Designing a minibinder against bacterial acyl carrier protein

The target is acyl carrier protein from bacteria, with this sequence: MDIKERVIQLIIEHLELAPADVVPEAHFIDDLGISSMDLWELVLVMEDEFGLEVPDEDLEKIGTIQDAINFITAHAEEK

The starting minibinder has this sequence: SVRESRLRLLRLLIMLYDYYRANGGEDEEVLNAIRDLIAEVLNNPRLTIKQIKQRIIEIIRMIKEALREAARAAQ

Here is the predicted structure of the unmutated complex.
Amino acid sequence: MDIKERVIQLIIEHLELAPADVVPEAHFIDDLGISSMDLWELVLVMEDEFGLEVPDEDLEKIGTIQDAINFITAHAEEK
Amino acid sequence: SVRESRLRLLRLLIMLYDYYRANGGEDEEVLNAIRDLIAEVLNNPRLTIKQIKQRIIEIIRMIKEALREAARAAQ
Repeated sequence: MDIKERVIQLIIEHLELAPADVVPEAHFIDDLGISSMDLWELVLVMEDEFGLEVPDEDLEKIGTIQDAINFITAHAEEK
Repeated sequence: SVRESRLRLLRLLIMLYDYYRANGGEDEEVLNAIRDLIAEVLNNPRLTIKQIKQRIIEIIRMIKEALREAARAAQ
């Protein structure tokens, strides 16, 4: 399973969202309506899954699902 | 480093405590869970990053449930 598919799968599972809503251009807060708590939980889940860390300043730049995919893709490849 | 990672997770725990209180959180079981993990991170060097993350996830779920219950009670 590629990184994009795995990221989307984890988002659906942990945030209990409808799969049709979890599209790359969707904004976590503005479109999906998730809380800061949901975002913090998701970050920790992703860090564990992909073996990475998301510094606080980078987290502020992640607004859409595509932003998350890009971050994980870039940092998973740096290993 | 492991030390920097532990400090980042401690900062998150402090933010969760402040977030819960700012949203009217009064459940002492939740507040104690946060305080206890902070103390353990500071005092138990054998507590791993993976363990700390898992316990924070559990605390987040406790906070979400506690705030949902408070919202239902206010209706």

All structures and binding outcomes described here come from computer prediction, and none is a laboratory measurement.

What does I57V/R61Q do to the starting binder, which serves as the first parent? In the binder's third helix, Ile57 rests against target Leu44, and Arg61 forms a salt bridge with target Glu41.

Result: Predicted binding is about the same, so the parent stays. Val57 still reaches Leu44 and Gln61 hydrogen bonds to Glu41, although binder Ile60 loses touch with target Trp40. The new residues appear to be adequate substitutes.

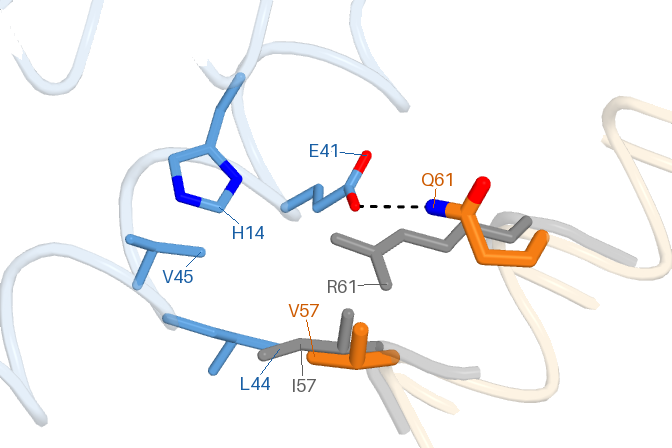
I57V/R61Q near target His14, Glu41, Leu44 and Val45, with old side chains in gray, new ones in orange and target residues in blue. These views use one predicted model apiece and draw its polar contacts as dashes; a bond that most other predictions lack is treated as absent in the text.

How does R8A compare with the parent? Arg8, in the binder's first helix, forms salt bridges with target Glu47 and Glu53 and lies against Glu53.

Result: The candidate underperforms in silico. Ala8 makes no lasting contact with the target, probably because it has neither the length nor the positive charge to engage these glutamates.

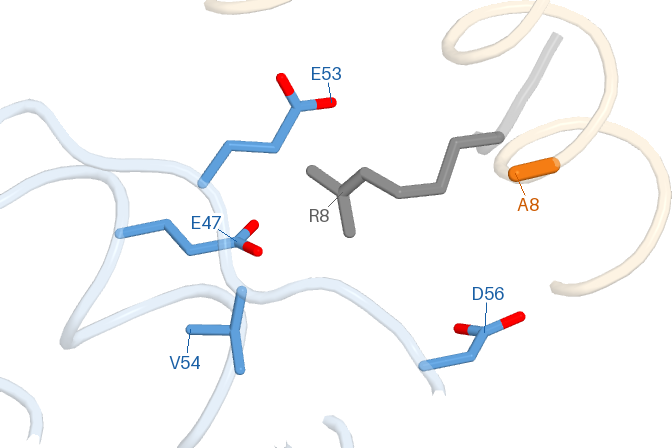
R8A with target Glu47, Glu53, Val54 and Asp56.

What happens with R61E? This reverses the charge of the binder arginine that pairs with target Glu41.

Result: The modelled interface holds about level, and the parent is kept. Glu61 sits near the like charge of Glu41. Binder Lys53 gains contact with target Leu44, while binder Ile60 and Lys64 stop packing on target Trp40 and Met37, respectively. The salt bridge at position 61 seems dispensable, perhaps because Lys64 also pairs with Glu41.

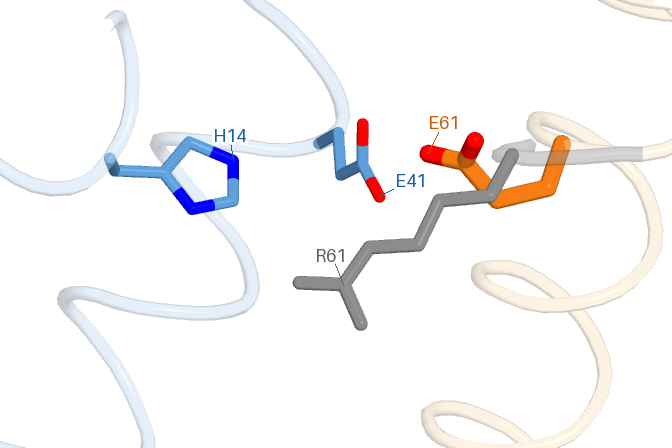
R61E with target His14 and Glu41.

And a charge reversal in the first helix, R8D? Aspartate replaces the binder arginine that bridges target Glu47 and Glu53.

Result: This candidate is predicted to bind far more weakly. Asp8 finds no stable partner. It removes the same interactions as alanine and also brings negative charge toward an acidic patch, which may explain the larger loss.

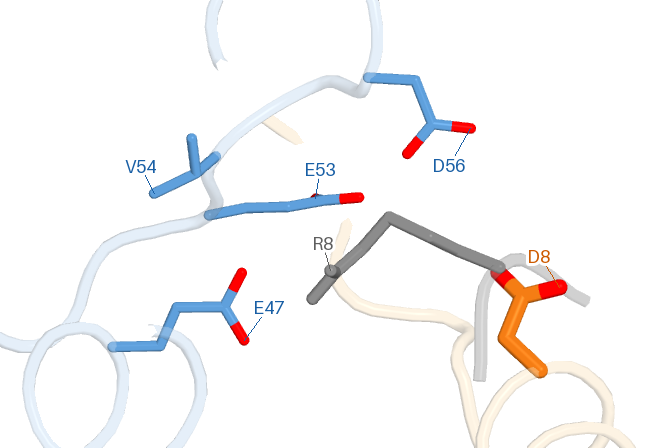
R8D with target Glu47, Glu53, Val54 and Asp56.

What comes of L12F/I57A? Binder Leu12, in the first helix, lies against target Trp40 and Leu44, and binder Ile57 also touches Leu44.

Result: The modelled interface deteriorates. Phe12 keeps the leucine's partners, but Ala57 has no consistent contact. The salt bridges from binder Lys50 to target Asp48 and from binder Arg61 to target Glu41 disappear, as does the packing of binder Ile60 on Trp40. Either the added bulk or the shortened side chain could be responsible.

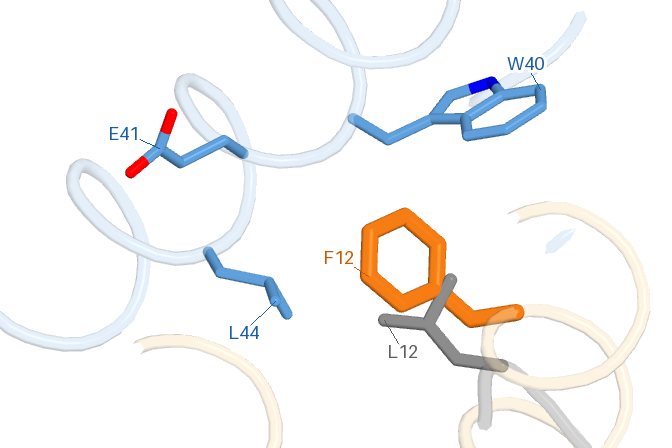
L12F with target Trp40, Glu41 and Leu44.

How does the binder respond to I60V? Its Ile60, in the third helix, nestles among target Met37, Trp40 and Glu41.

Result: The mutation is predicted to impair binding. Val60 retains Met37 and Glu41 but falls short of Trp40, suggesting that isoleucine fills this space better. Earlier candidates lost the Trp40 contact without a clear penalty, so that loss alone may not explain the outcome.

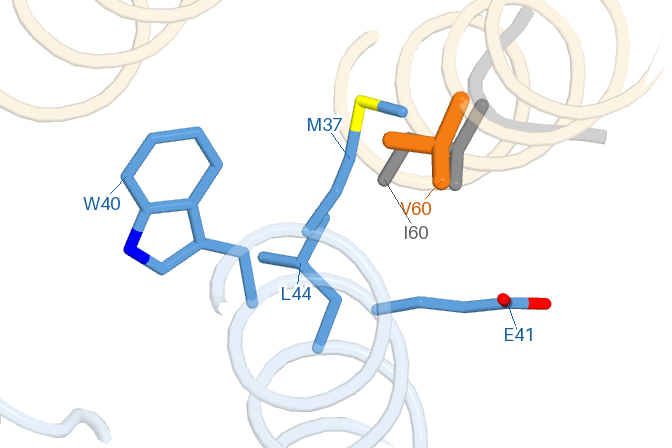
I60V with target Met37, Trp40, Glu41 and Leu44.

What is the effect of R8L/I60A? Binder Arg8 pairs with target Glu47 and Glu53, while binder Ile60 contacts target Met37, Trp40 and Glu41.

Result: The candidate underperforms by a wide margin in silico, and no reliable bound arrangement emerges. Each position has already proved sensitive alone, so losing the charge and the hydrophobic bulk together plausibly compounds the damage.

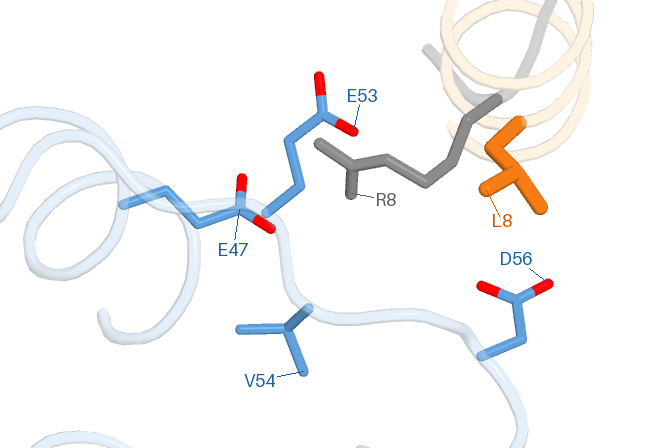
R8L with target Glu47, Glu53, Val54 and Asp56.

How does I56W fare? Ile56, in the binder's third helix, sits against target Leu44.

Result: Binding is predicted to be weaker. Trp56 touches target Trp40 as well as Leu44, but binder Leu12 loses its hold on those same residues. Binder Lys53 also replaces Lys50 as the salt bridge partner of target Asp48. The large indole ring appears to displace existing packing.

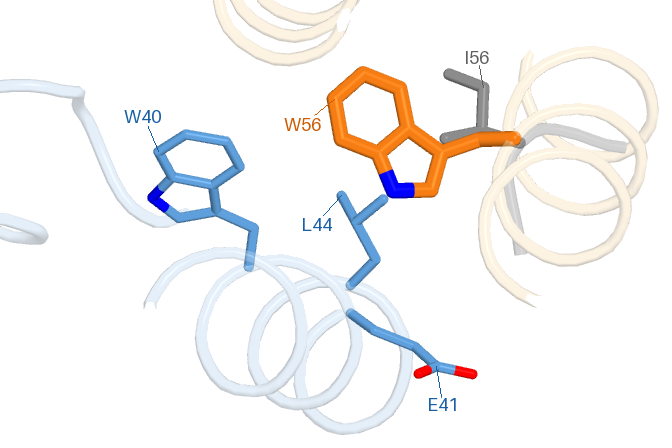
I56W with target Trp40, Glu41 and Leu44.

What about Y19Q/Q54S? Tyr19 in the binder's first helix leans on target Met37, whereas Gln54 in its third helix has no regular target partner.

Result: The candidate performs much like the parent in silico and is not carried forward. Gln19 hydrogen bonds to target Ser36, and Ser54 stays out of contact. The polar interaction may offset the lost aromatic packing.

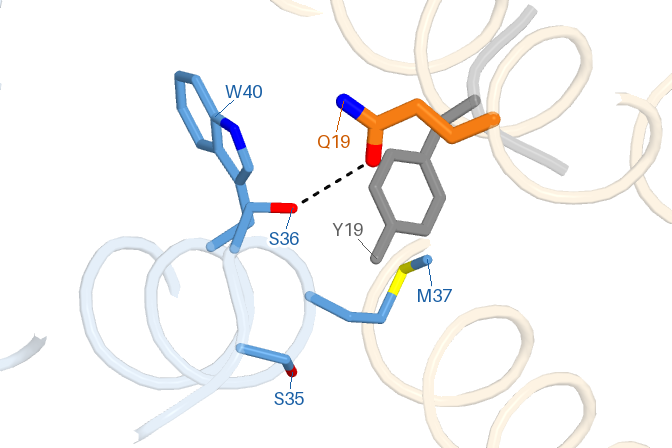
Y19Q with target Ser35, Ser36, Met37 and Trp40.

What does L16F do? Leu16, in the binder's first helix, packs against target Met37.

Result: The candidate is predicted to bind more tightly and becomes the parent. Phe16 keeps Met37 and extends to target Trp40, while binder Arg61 gains a hydrogen bond to target His14. The aromatic ring probably covers more of this hydrophobic patch, and it does so without dislodging its neighbors.

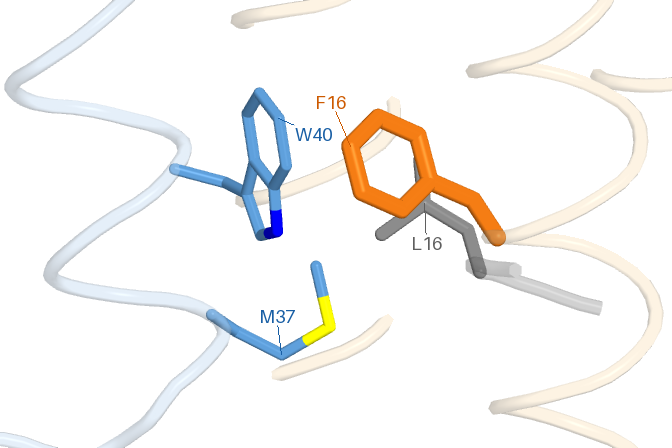
L16F with target Met37 and Trp40.

With Phe16 in place, what follows from K53Y/I57V? In the binder's third helix, Lys53 lies along target Glu47 and forms a salt bridge with it, and Ile57 now touches target Leu44 and Val45.

Result: The modelled interface improves, and both mutations pass into the new parent. Tyr53 hydrogen bonds to Glu47 and packs against target Leu44, Glu47 and Asp48, while Val57 contacts target Glu41 and Val45. Binder Phe16 now reaches Leu44, and binder Lys50 hydrogen bonds to the Asp48 backbone, though binder Arg8 loses a hydrogen bond to the backbone of target Val54. Broader packing by the tyrosine is a plausible cause, but this candidate alone cannot separate the mutations.

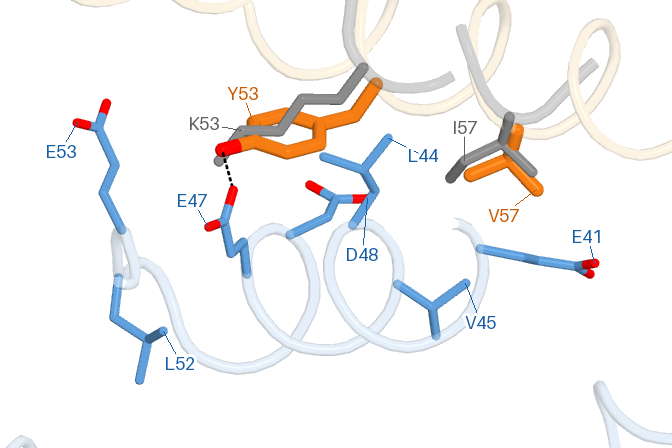
K53Y/I57V with target Glu41, Leu44, Val45, Glu47, Asp48, Leu52 and Glu53.

How does R8Q/M15L affect this parent? In the binder's first helix, Arg8 pairs with target Glu47 and rests on target Glu53, and Met15 lies against target Trp40.

Result: The pair is predicted to impair binding severely, leaving no trustworthy model of the complex. Glutamine cannot form a salt bridge, which fits the earlier losses at position 8, but Leu15 may also contribute.

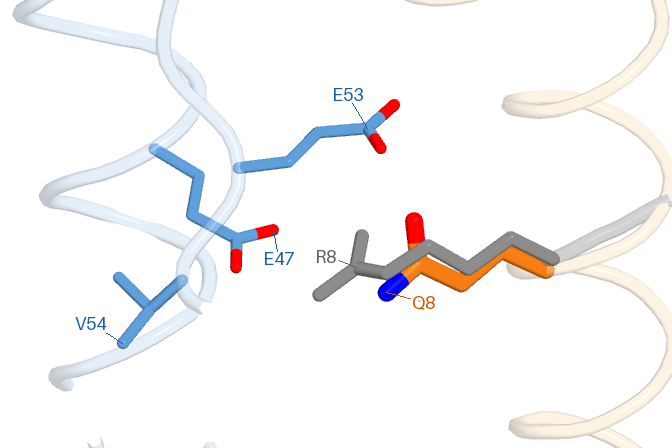
R8Q, overlaid on the parent's pose, with target Glu47, Glu53 and Val54.

What changes with K50R? Lys50, in the binder's third helix, forms a salt bridge with target Asp48 and a hydrogen bond to its backbone.

Result: Predicted binding barely moves, and the parent is retained. Arg50 keeps the salt bridge and packs against Asp48, without the backbone hydrogen bond. Either basic side chain seems to serve here.

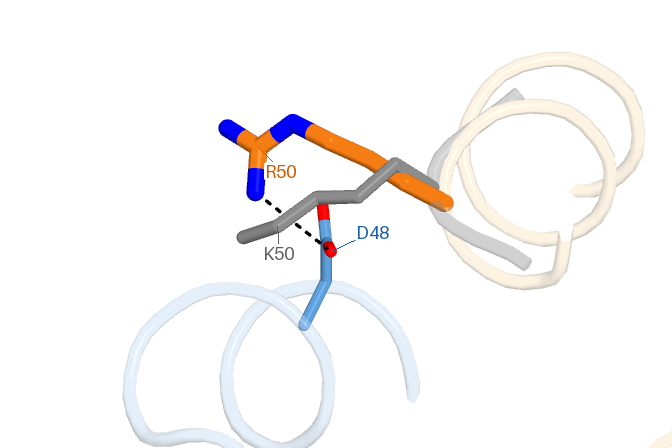
K50R with target Asp48.

What happens when Y53K restores lysine while Val57 stays? Binder Tyr53 covers target Leu44, Glu47 and Asp48 and hydrogen bonds to Glu47.

Result: The reversion underperforms in silico, so tyrosine remains. Lys53 regains its salt bridge to Glu47 and hydrogen bonds to the backbone of target Leu52, and binder Val57 picks up Leu44. However, the ring's coverage of Leu44 and Asp48 is gone, along with the contact of binder Phe16 with Leu44 and the backbone hydrogen bond from binder Lys50 to Asp48. This isolates the tyrosine's contribution and suggests that its packing is worth more here than a charge pair.

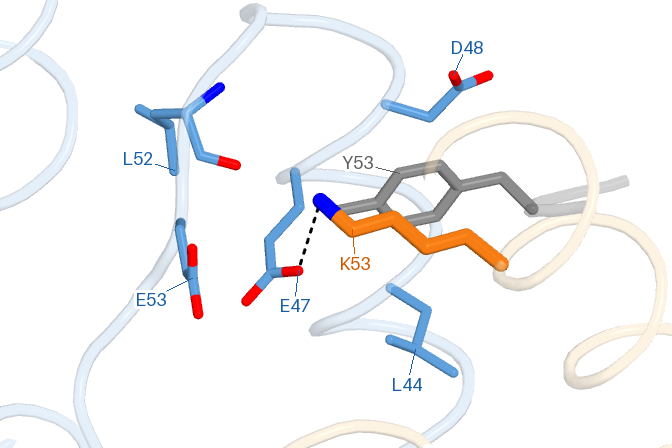
Y53K with target Leu44, Glu47, Asp48, Leu52 and Glu53.

What is the outcome of R8F/K50S? Binder Arg8 engages target Glu47 and Glu53, and binder Lys50 holds target Asp48.

Result: The modelled interface deteriorates sharply, and the binder cannot be placed with confidence. Both mutations remove a positive charge facing acidic residues. The other substitutions at position 8 make the loss of arginine a likely cause, though the share of Ser50 is unknown.

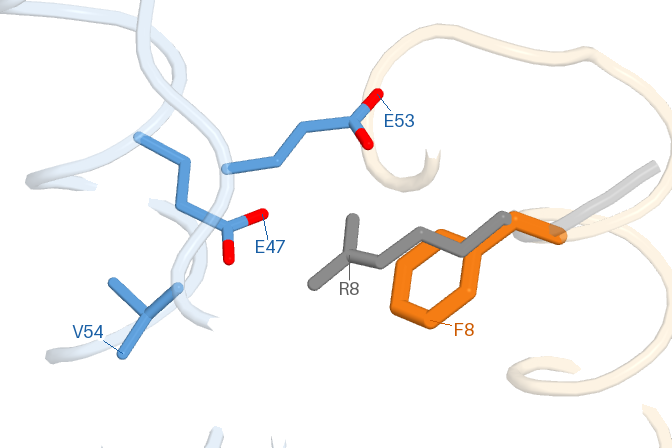
R8F, overlaid on the parent's pose, with target Glu47, Glu53 and Val54.

How does K50H/R61Q compare with the parent? Binder Lys50 binds the side chain and backbone of target Asp48, while binder Arg61 pairs with target Glu41 and hydrogen bonds to target His14.

Result: The candidate outperforms the parent in silico, and both mutations are kept. His50 packs against Asp48 and hydrogen bonds to it, and Gln61 hydrogen bonds to Glu41. The contacts do not clearly explain why trading salt bridges for hydrogen bonds helps, and neither mutation is tested alone.

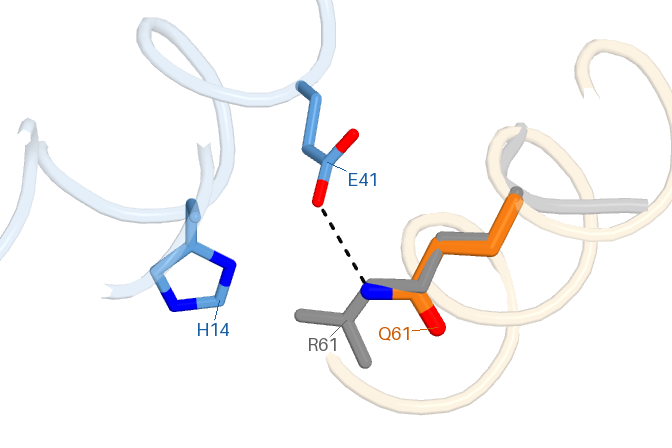
R61Q with target His14 and Glu41.

This last candidate is the best design overall. It carries L16F/K50H/K53Y/I57V/R61Q, has a confidently modelled interface and is predicted to bind far more tightly than the starting binder.

Its sequence is: SVRESRLRLLRLLIMFYDYYRANGGEDEEVLNAIRDLIAEVLNNPRLTIHQIYQRIVEIIQMIKEALREAARAAQ

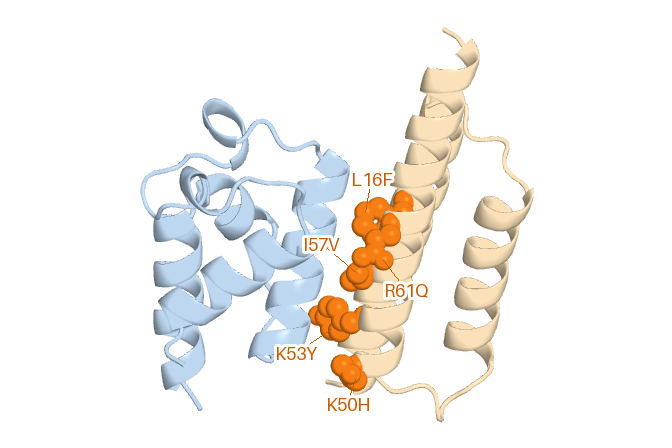
The whole final complex, with the target in pale blue, the binder in pale orange and the side chains that differ from the start as orange spheres.

What does this target want from a binder? The predictions favor well-fitted hydrophobic cover over target Met37, Trp40 and Leu44, supplied by the binder's first and third helices. On the binder, that means an aromatic ring at position 16, isoleucine over valine at 60 and isoleucine over tryptophan at 56. Leu12, Met15 and Ile63 complete this surface, and valine suffices at 57. Tyrosine at 53 links the patch to the acidic rim, covering target Leu44 while hydrogen bonding to target Glu47.

Along that rim, the predictions most consistently favor binder Arg8 facing target Glu47 and Glu53, since every candidate without it loses ground. Binder Lys64 pairs with target Asp38 and Glu41, and binder Ser5 hydrogen bonds to Glu53, though neither is varied. Positions 50 and 61 do well with the hydrogen bonding pair of histidine and glutamine, and position 19 appears tolerant. The changes to avoid are removing or reversing the charge at 8, shrinking the side chain at 60 and adding bulk that pushes neighboring binder residues off the target.